User: The target is a DUF4325 domain-containing protein from Streptococcus: MKRIELEFEDKTLIGLYGRSFGINVFDKQVKNEAKDESKVILVFPRYIETVGSSFAQGLLSEDLERFGYEYVRNKYQIVSETKGFEKQFWRGFVNE

The starting design is an 81-residue minibinder: SMRQRFKDAVKNMKEQLKGFDTKAEVMELAQHLLVFFKANPKLAGGFYDELKVLIKELKKENNVEIQKEKLSALLQRVIEN

Backbone model:
């Protein structure tokens, strides 16, 4: 199980929006650390209070396209001190 | 100051808007901005009501670049206030 603590340099960043931003964060901070892992914990800093569905989908898009929703939901755990953040993160993935 | 921090947060969200390719992305950010303005009523002032009206307009708009331009223009006025 791999724990990855995500970092964002701009502290005025309180929300994560946009698919391209999600893809970039995955490529820079997650991809190499997660490639050989069956379980990955993604830790979001406390100053990040909101997450858009497009960001979350972008972040996990490579694995989602290759292996589908069930794989992604089982591999990745979302951790934040912000109450309700995990629900926000997964909100856009429930399309069956 | 609190006013400057509010403006900096709005500026950051305006910058994130530049990377959007879809109506869904623009609408999602606009809705979160509405919540953010509601949480900061003294700092948002009359822009809360302007954003509510704009969101109704953006729902009818299908051209993403026009949506981005209109939202960006409102946010620029907030930053300059």
């Amino acid at each position: 199980m791999k724990r990855i603590e995500l970092e964002f340099e701009d502290k005025t960043l309180i929300g994560l929006y946009g698919r391209s931003f999600g893809i970039n964060v995955f490529d820079k901070q997650v991809k190499n650390e997660a490639k050989d892992e069956s379980k990955v914990i993604l830790v979001f800093p406390r100053y990040i209070e909101t997450v858009g569905s497009s960001f979350a989908q972008g972040l996990l898009s490579e694995d989602l396209e290759r292996f589908g929703y069930e794989y992604v939901r089982n591999k990745y755990q979302i951790v934040s001190e912000t109450k309700g953040f995990e629900k926000q993160f997964w909100r856009g993935f429930v399309n069956e | 100051s609190m006013r400057q921090r509010f403006k900096d947060a709005v500026k950051n969200m305006k910058e994130q808007l530049k990377g959007f390719d879809t109506k869904a992305e623009v609408m999602e950010l606009a809705q979160h901005l509405l919540v953010f303005f509601k949480a900061n009523p003294k700092l948002a002032g009359g822009f809360y009501d302007e954003l509510k009206v704009l969101i109704k307009e953006l729902k009818k708009e299908n051209n993403v670049e026009i949506q981005k331009e209109k939202l960006s223009a409102l946010l620029q006025r907030v930053i300059e206030n």

Where do they meet?

Expert: The site is mostly target loops, comprising Asp10, Thr12 to Gly18 and Thr50 to Gly52, plus the helical residues Arg19 to Phe21, Ser53 and Ser54. The binder faces it with its first two helices and the loop between them. All structures and changes in binding here come from computation, not measurement.

User: Each round mutates the binder, starting from the best design so far and judged against it. What is your verdict on histidine in place of Phe20, asparagine in place of Glu28 and tyrosine in place of Phe36: help, hindrance or neither?

Expert: A large predicted hindrance. Phe20 lies against the target's Tyr17 and Gly18, Glu28 hydrogen-bonds to its Ser53 and Ser54, and Phe36 touches its Ile14. The variant has no reliable placement, and this round cannot apportion the blame.

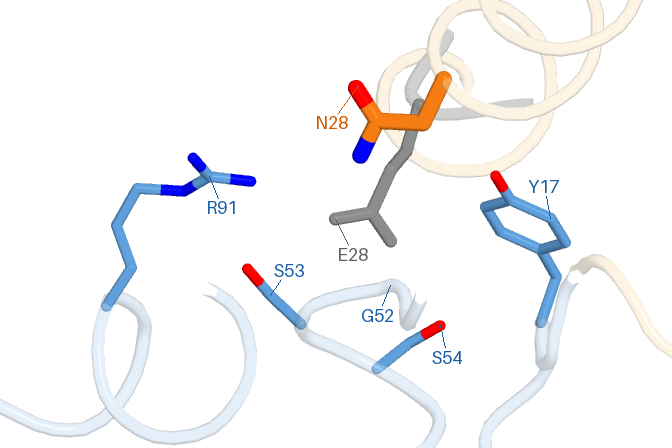
Asparagine (new, orange) in place of Glu28 (old, gray), with target residues in blue, including Gly52, Ser53 and Ser54. Here and below, any dashes link polar atoms that lie close in one sampled model; a bond that most other predictions lack is treated as absent in the text.

User: Does isoleucine in place of Met13 make a better binder?

Expert: No, it is predicted to make a worse one. Met13, on the first helix, rests against target Ile14, and with isoleucine the docking becomes uncertain. A stiff, branched side chain may fit less easily than flexible methionine.

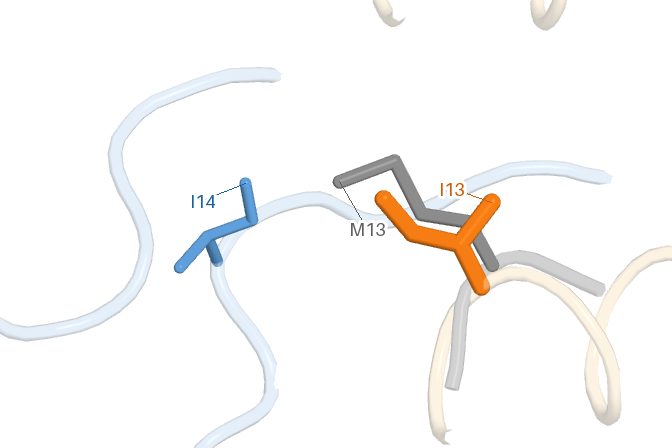
Isoleucine in place of Met13, beside target Ile14.

User: State how alanine in place of Leu17, tyrosine in place of Phe36 and glutamate in place of Ala39 alter the interaction.

Expert: The predicted interaction is enhanced, and all three carry forward. On the second helix, Tyr36 keeps an aromatic ring against target Ile14, while binder positions 17 and 39 make no lasting contact before or after. Met13 also gains contact with target Tyr17, but no single mutation can take the credit.

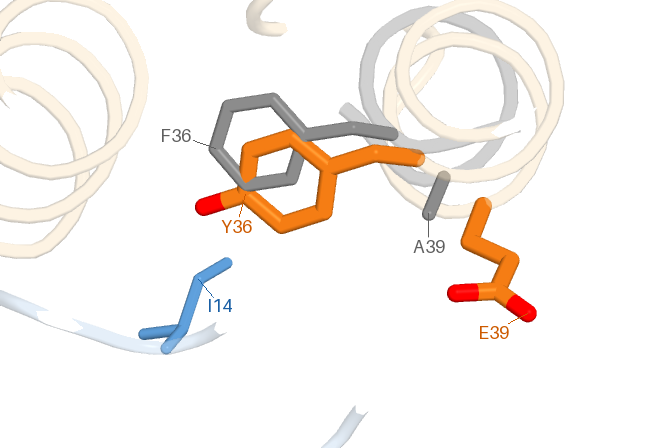
Tyrosine in place of Phe36 and glutamate in place of Ala39, with target Ile14.

User: Do histidine in place of Asp8, isoleucine in place of Glu25 and tryptophan in place of Glu28 help or hinder?

Expert: They hinder predicted binding greatly. Asp8 touches target Thr12, while the glutamates, on the second helix, hydrogen-bond to the target backbone at Arg19, Ser53 and Ser54. Isoleucine and tryptophan side chains cannot accept those bonds, which may be why no convincing complex emerges.

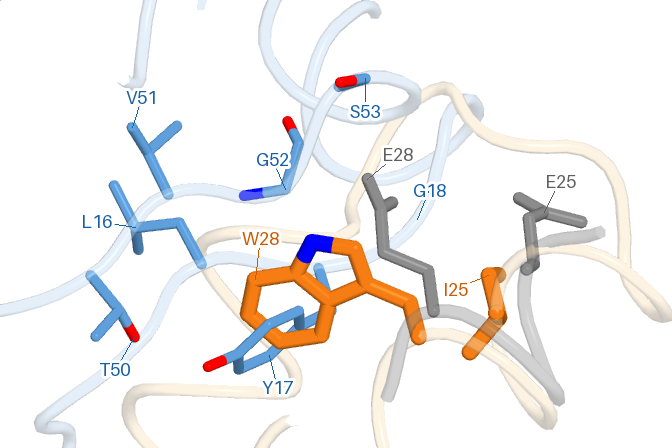
Tryptophan in place of Glu28 and isoleucine in place of Glu25, overlaid on the earlier pose near target Tyr17, Gly18 and Ser53.

User: Is the binder better with glutamine in place of Ala9, tyrosine in place of Met13 and aspartate in place of Glu28?

Expert: No, it is computed to be far worse, with no dependable pose. Ala9 and Met13 both meet target Ile14, where larger residues may crowd. Aspartate keeps Glu28's charge but may be too short to reach the target's serines.

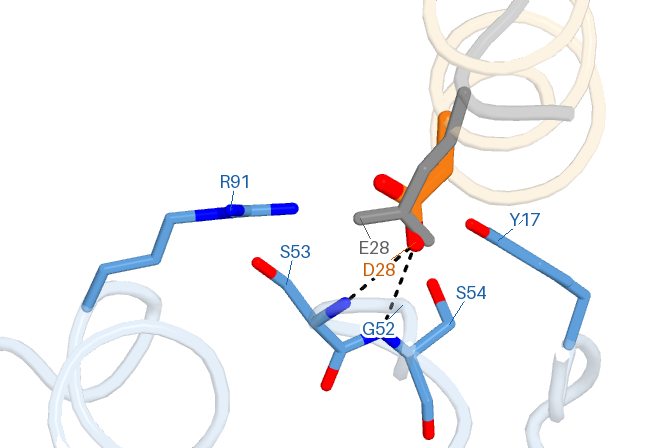
Aspartate in place of Glu28, near target Gly52, Ser53 and Ser54.

User: How do lysine in place of Asp21, proline in place of Glu28 and phenylalanine in place of Tyr36 alter the interaction?

Expert: The modelled interaction is greatly diminished, and its geometry is unresolved. Asp21 only grazes target Ser20, and phenylalanine restores the original ring beside target Ile14. Proline is the likeliest culprit, since it removes Glu28's hydrogen bonds and can distort a helix.

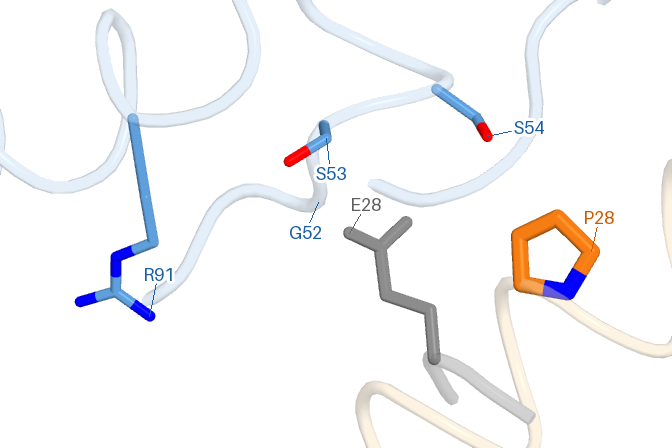
Proline in place of Glu28, near target Gly52, Ser53 and Ser54.

User: What is your verdict on glutamate in place of Gln4, glutamine in place of Asp8 and methionine in place of Leu75?

Expert: A predicted hindrance. Gln8 touches target Thr12 as Asp8 does, and binder positions 4 and 75 have no steady contact either way. Asn12 gains hydrogen bonds to target Thr12, and Glu28 meets target Tyr17. However, Ala9, Asn12 and Met13 lose their respective packing against target Ile14, Leu13 and Tyr17, which may outweigh those gains.

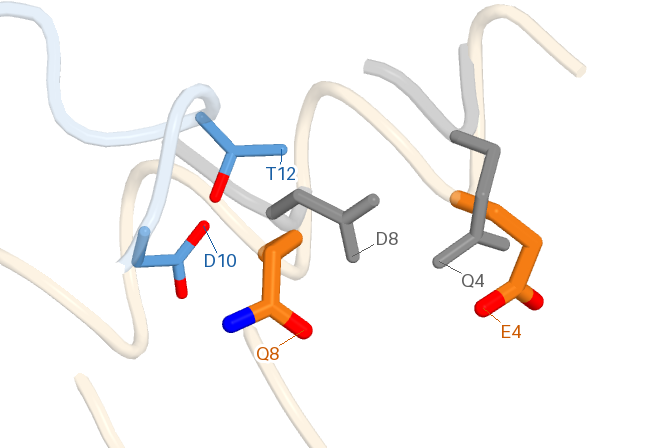
Glutamine in place of Asp8 and glutamate in place of Gln4, with target Asp10 and Thr12.

User: Does glycine in place of Asn12 make a better binder?

Expert: Yes, according to the prediction, and it is kept. Asn12, on the first helix, hydrogen-bonds to target Asp10 and leans on target Leu13, whereas glycine merely brushes both. The contacts do not explain the gain, though less bulk may let the helix settle more comfortably.

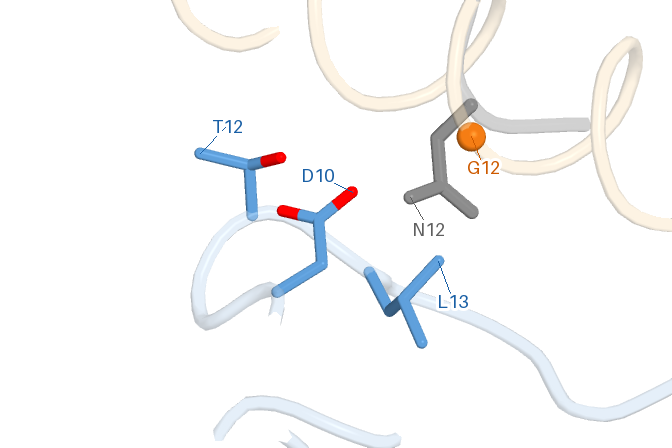
Glycine in place of Asn12, near target Asp10, Thr12 and Leu13.

User: State the effect of asparagine in place of both Phe20 and Glu25, with tyrosine in place of Glu28.

Expert: The computed interaction is sharply diminished, with no trustworthy placement. The binder gives up its ring against target Tyr17 and Gly18, along with both carboxylates that bond to the target backbone. Any of these losses could matter.

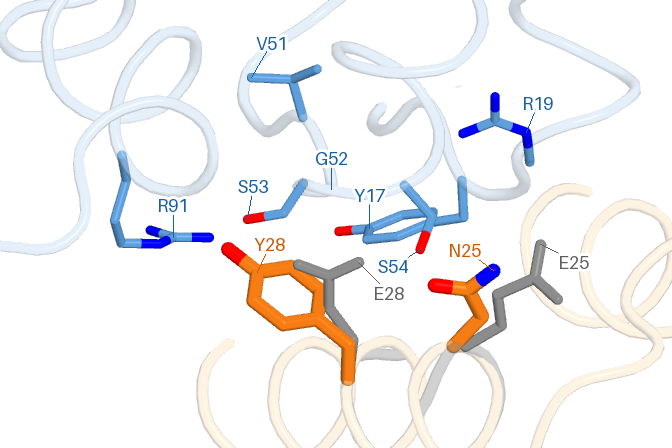
Tyrosine in place of Glu28 and asparagine in place of Glu25, overlaid on the earlier pose near target Arg19, Ser53 and Ser54.

User: Are glycine in place of Ala9 and serine in place of Gly12 a help, a hindrance or neither?

Expert: A major hindrance to predicted binding. Ala9's methyl group sits against target Ile14, which glycine hardly reaches, although Ser12 and Gln16 now contact target Leu13. Lost packing, a floppier helix or renewed bulk at binder position 12 could be responsible.

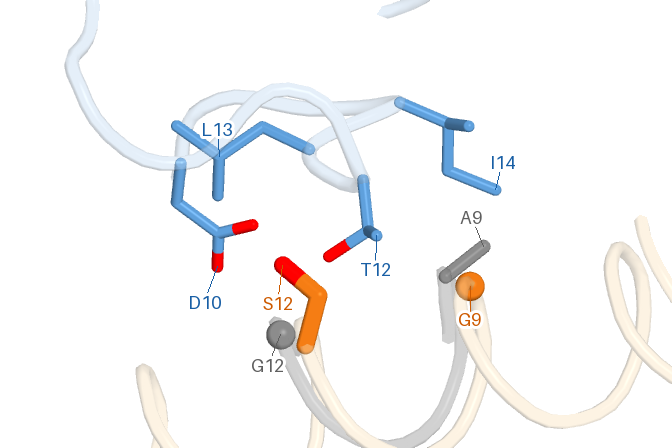
Serine in place of Gly12 and glycine in place of Ala9, near target Thr12, Leu13 and Ile14.

User: Do asparagine in place of Glu28 and isoleucine in place of His32 improve the binder?

Expert: No, it is expected to be far worse, and its position becomes uncertain. His32, one helical turn from Glu28, both touches and hydrogen-bonds to target Tyr17. Isoleucine cannot make that bond, and short, neutral asparagine probably suits the target's serines poorly.

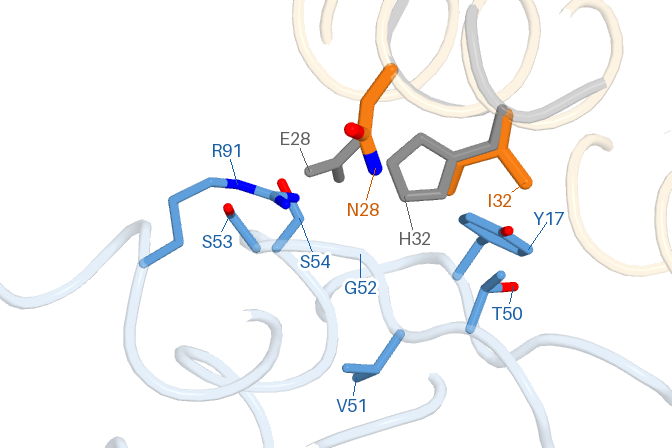
Asparagine in place of Glu28 and isoleucine in place of His32, overlaid on the earlier pose near target Tyr17, Ser53 and Ser54.

User: How does serine in place of Glu28 alter the interaction?

Expert: The predicted interaction is greatly diminished. Glu28 lies against target Gly52 and Ser53, bonding to the backbone of Ser53 and Ser54 and to the Ser53 side chain. Exposed backbone NH groups at the start of a helix suit a carboxylate, and serine probably lacks the reach and charge. This mutation alone leaves no credible pose.

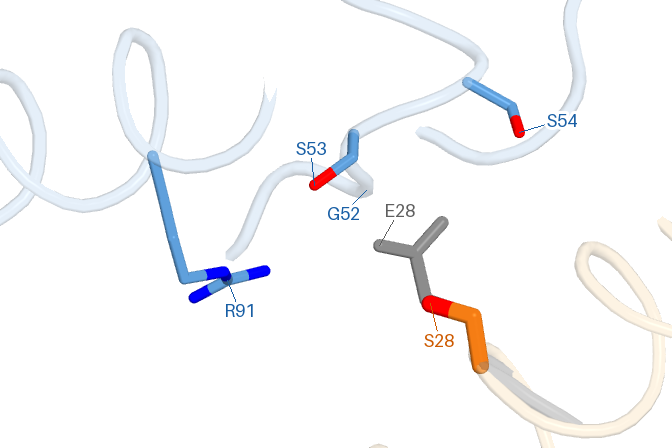
Serine in place of Glu28, overlaid on the earlier pose near target Gly52, Ser53 and Ser54.

User: What is your verdict on isoleucine in place of Tyr36?

Expert: A large computed hindrance. Tyrosine rests on target Ile14, while isoleucine scarcely touches it. Phenylalanine also makes that contact, so the reach and broad face of a ring seem to matter beyond hydrophobicity alone.

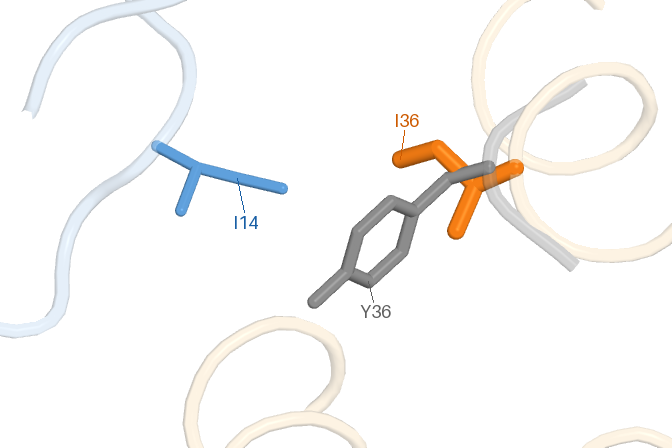
Isoleucine in place of Tyr36, with target Ile14.

User: Do leucine in place of Met27 and methionine in place of Leu75 make a better binder?

Expert: Yes, they are predicted to, and both carry forward. Neither position, on the second and fourth helices respectively, steadily contacts the target before or after, and Met13 loses its contact with target Tyr17. The contacts leave this gain unexplained, though packing within the binder may contribute.

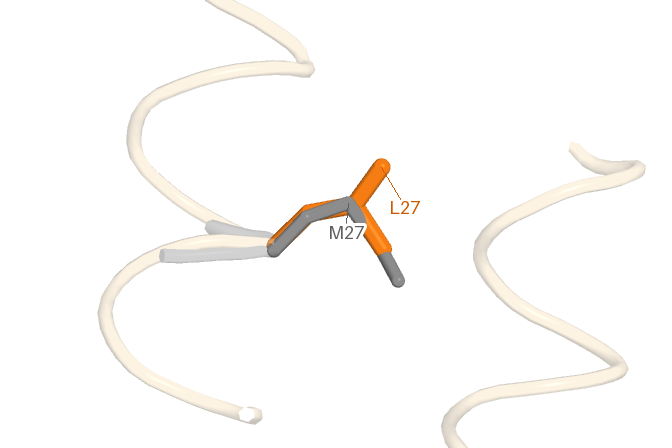
Leucine in place of Met27, with no target residue near enough to draw.

User: State how aspartate in place of Leu29 and valine in place of His32 alter the interaction.

Expert: The modelled interaction is severely diminished, without a reliable arrangement. Both original residues press against target Tyr17. Aspartate would put a charge beside that ring, and valine cannot supply histidine's hydrogen bond, so both may hurt.

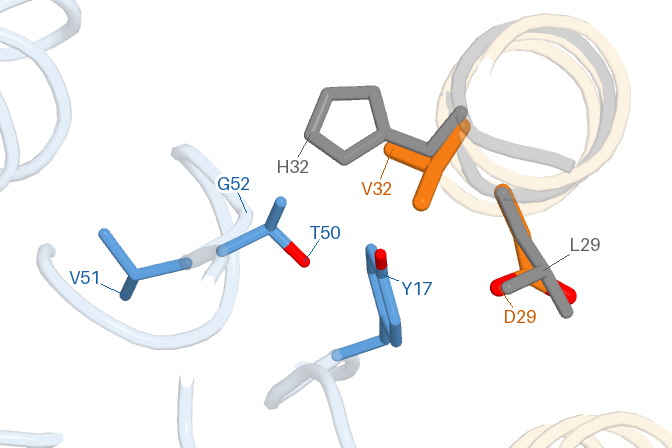
Valine in place of His32 and aspartate in place of Leu29, overlaid on the earlier pose near target Tyr17 and Thr50.

User: Do serine in place of Gly19, arginine in place of Glu25 and glycine in place of Tyr36 help or hinder?

Expert: They hinder predicted binding greatly, leaving the docking unclear. Gly19 only skims target Ser20. The likelier costs are the reversed charge where Glu25 bonds to the backbone of target Arg19 and the missing ring at target Ile14.

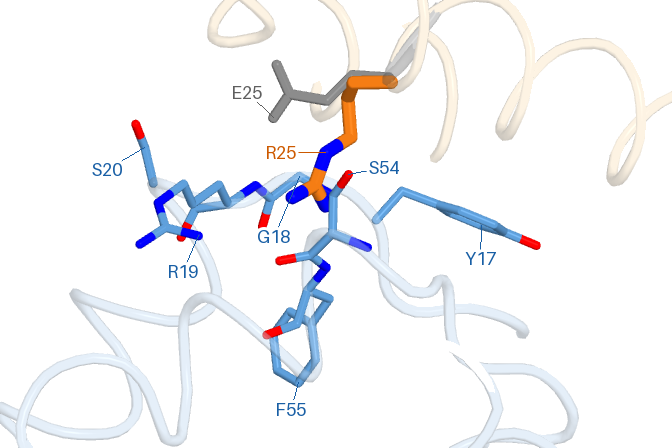
Arginine in place of Glu25, overlaid on the earlier pose near target Gly18, Arg19 and Ser54.

User: Is the binder better with serine in place of Asp8, aspartate in place of Glu28 and leucine in place of His32?

Expert: No, it is predicted to be far worse and cannot be placed with confidence. The original residues engage target Thr12, the Ser53 and Ser54 pair, and Tyr17, respectively. A shorter acid and the loss of histidine's hydrogen bond are plausible causes.

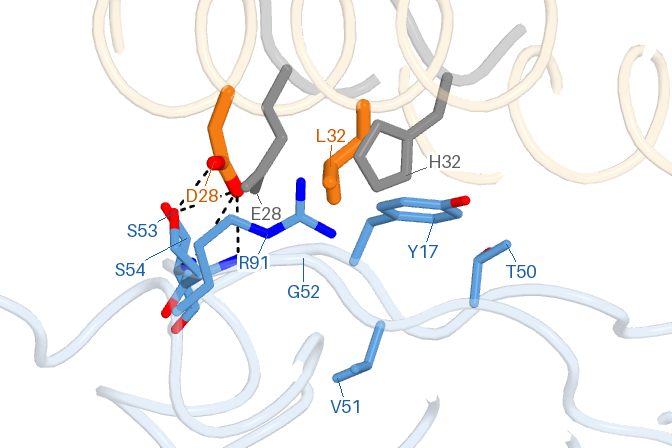
Aspartate in place of Glu28 and leucine in place of His32, near target Tyr17, Ser53 and Ser54.

User: How do alanine in place of Gln16 and leucine in place of Phe20 alter the interaction?

Expert: The computed interaction is greatly diminished. Gln16 hydrogen-bonds to the target backbone at Gly15 and Tyr17 and touches target Phe21, while Phe20 covers target Tyr17 and Gly18. Both replacements contact only Tyr17, which Met13 also regains. That packing apparently cannot make up for the lost bonds and coverage.

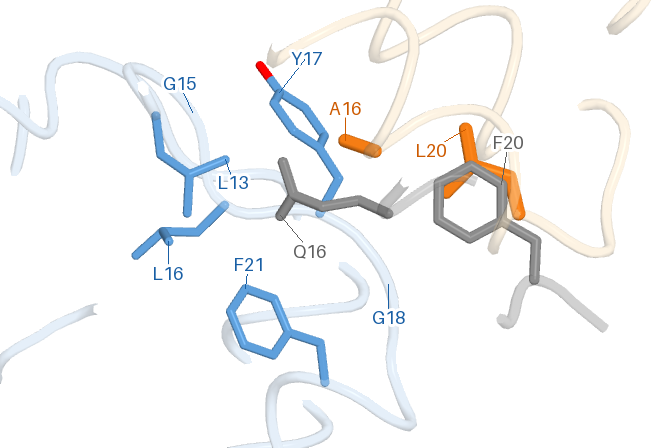
Alanine in place of Gln16 and leucine in place of Phe20, near target Gly15, Tyr17, Gly18 and Phe21.

User: Which design is best overall, and what does this target want?

Expert: The best design, predicted to bind far better than the start, is: SMRQRFKDAVKGMKEQAKGFDTKAEVLELAQHLLVYFKENPKLAGGFYDELKVLIKELKKENNVEIQKEKLSALMQRVIEN

It carries the new residues Gly12, Ala17, Leu27, Tyr36, Glu39 and Met75.

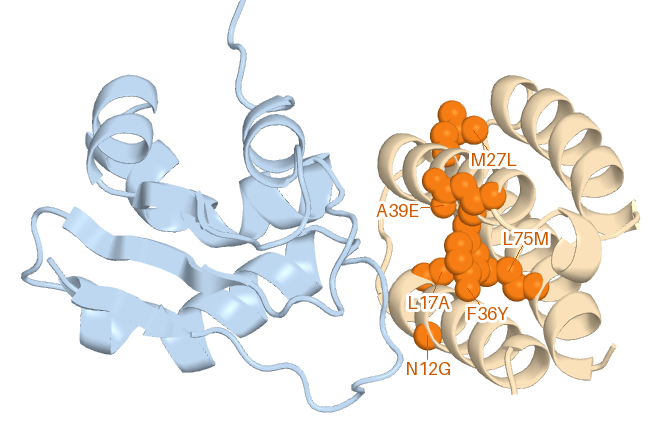
The final complex, with the target pale blue, the binder pale orange and side chains that differ from the start as orange spheres.

The predictions favor a binder that hydrogen-bonds to the target's exposed backbone. The clearest case is Glu28 at target Ser53 and Ser54, since every variant replacing it fares far worse. Gln16 at target Gly15 and Tyr17, and Glu25 at target Arg19, appear to play similar roles, though they change only alongside other residues.

They also favor packing around two target side chains. Ile14 suits the binder's small Ala9, flexible Met13 and an aromatic ring at position 36. Tyr17 is met by the binder's aromatic Phe20, hydrophobic Leu29 and hydrogen-bonding His32, again on evidence from combined mutations. Glycine is preferred at binder position 12, and positions outside the interface are worth varying. The predictions argue against shortening or neutralizing Glu28, putting isoleucine at binder position 13 or 36, and trading backbone hydrogen bonds for nonpolar contact.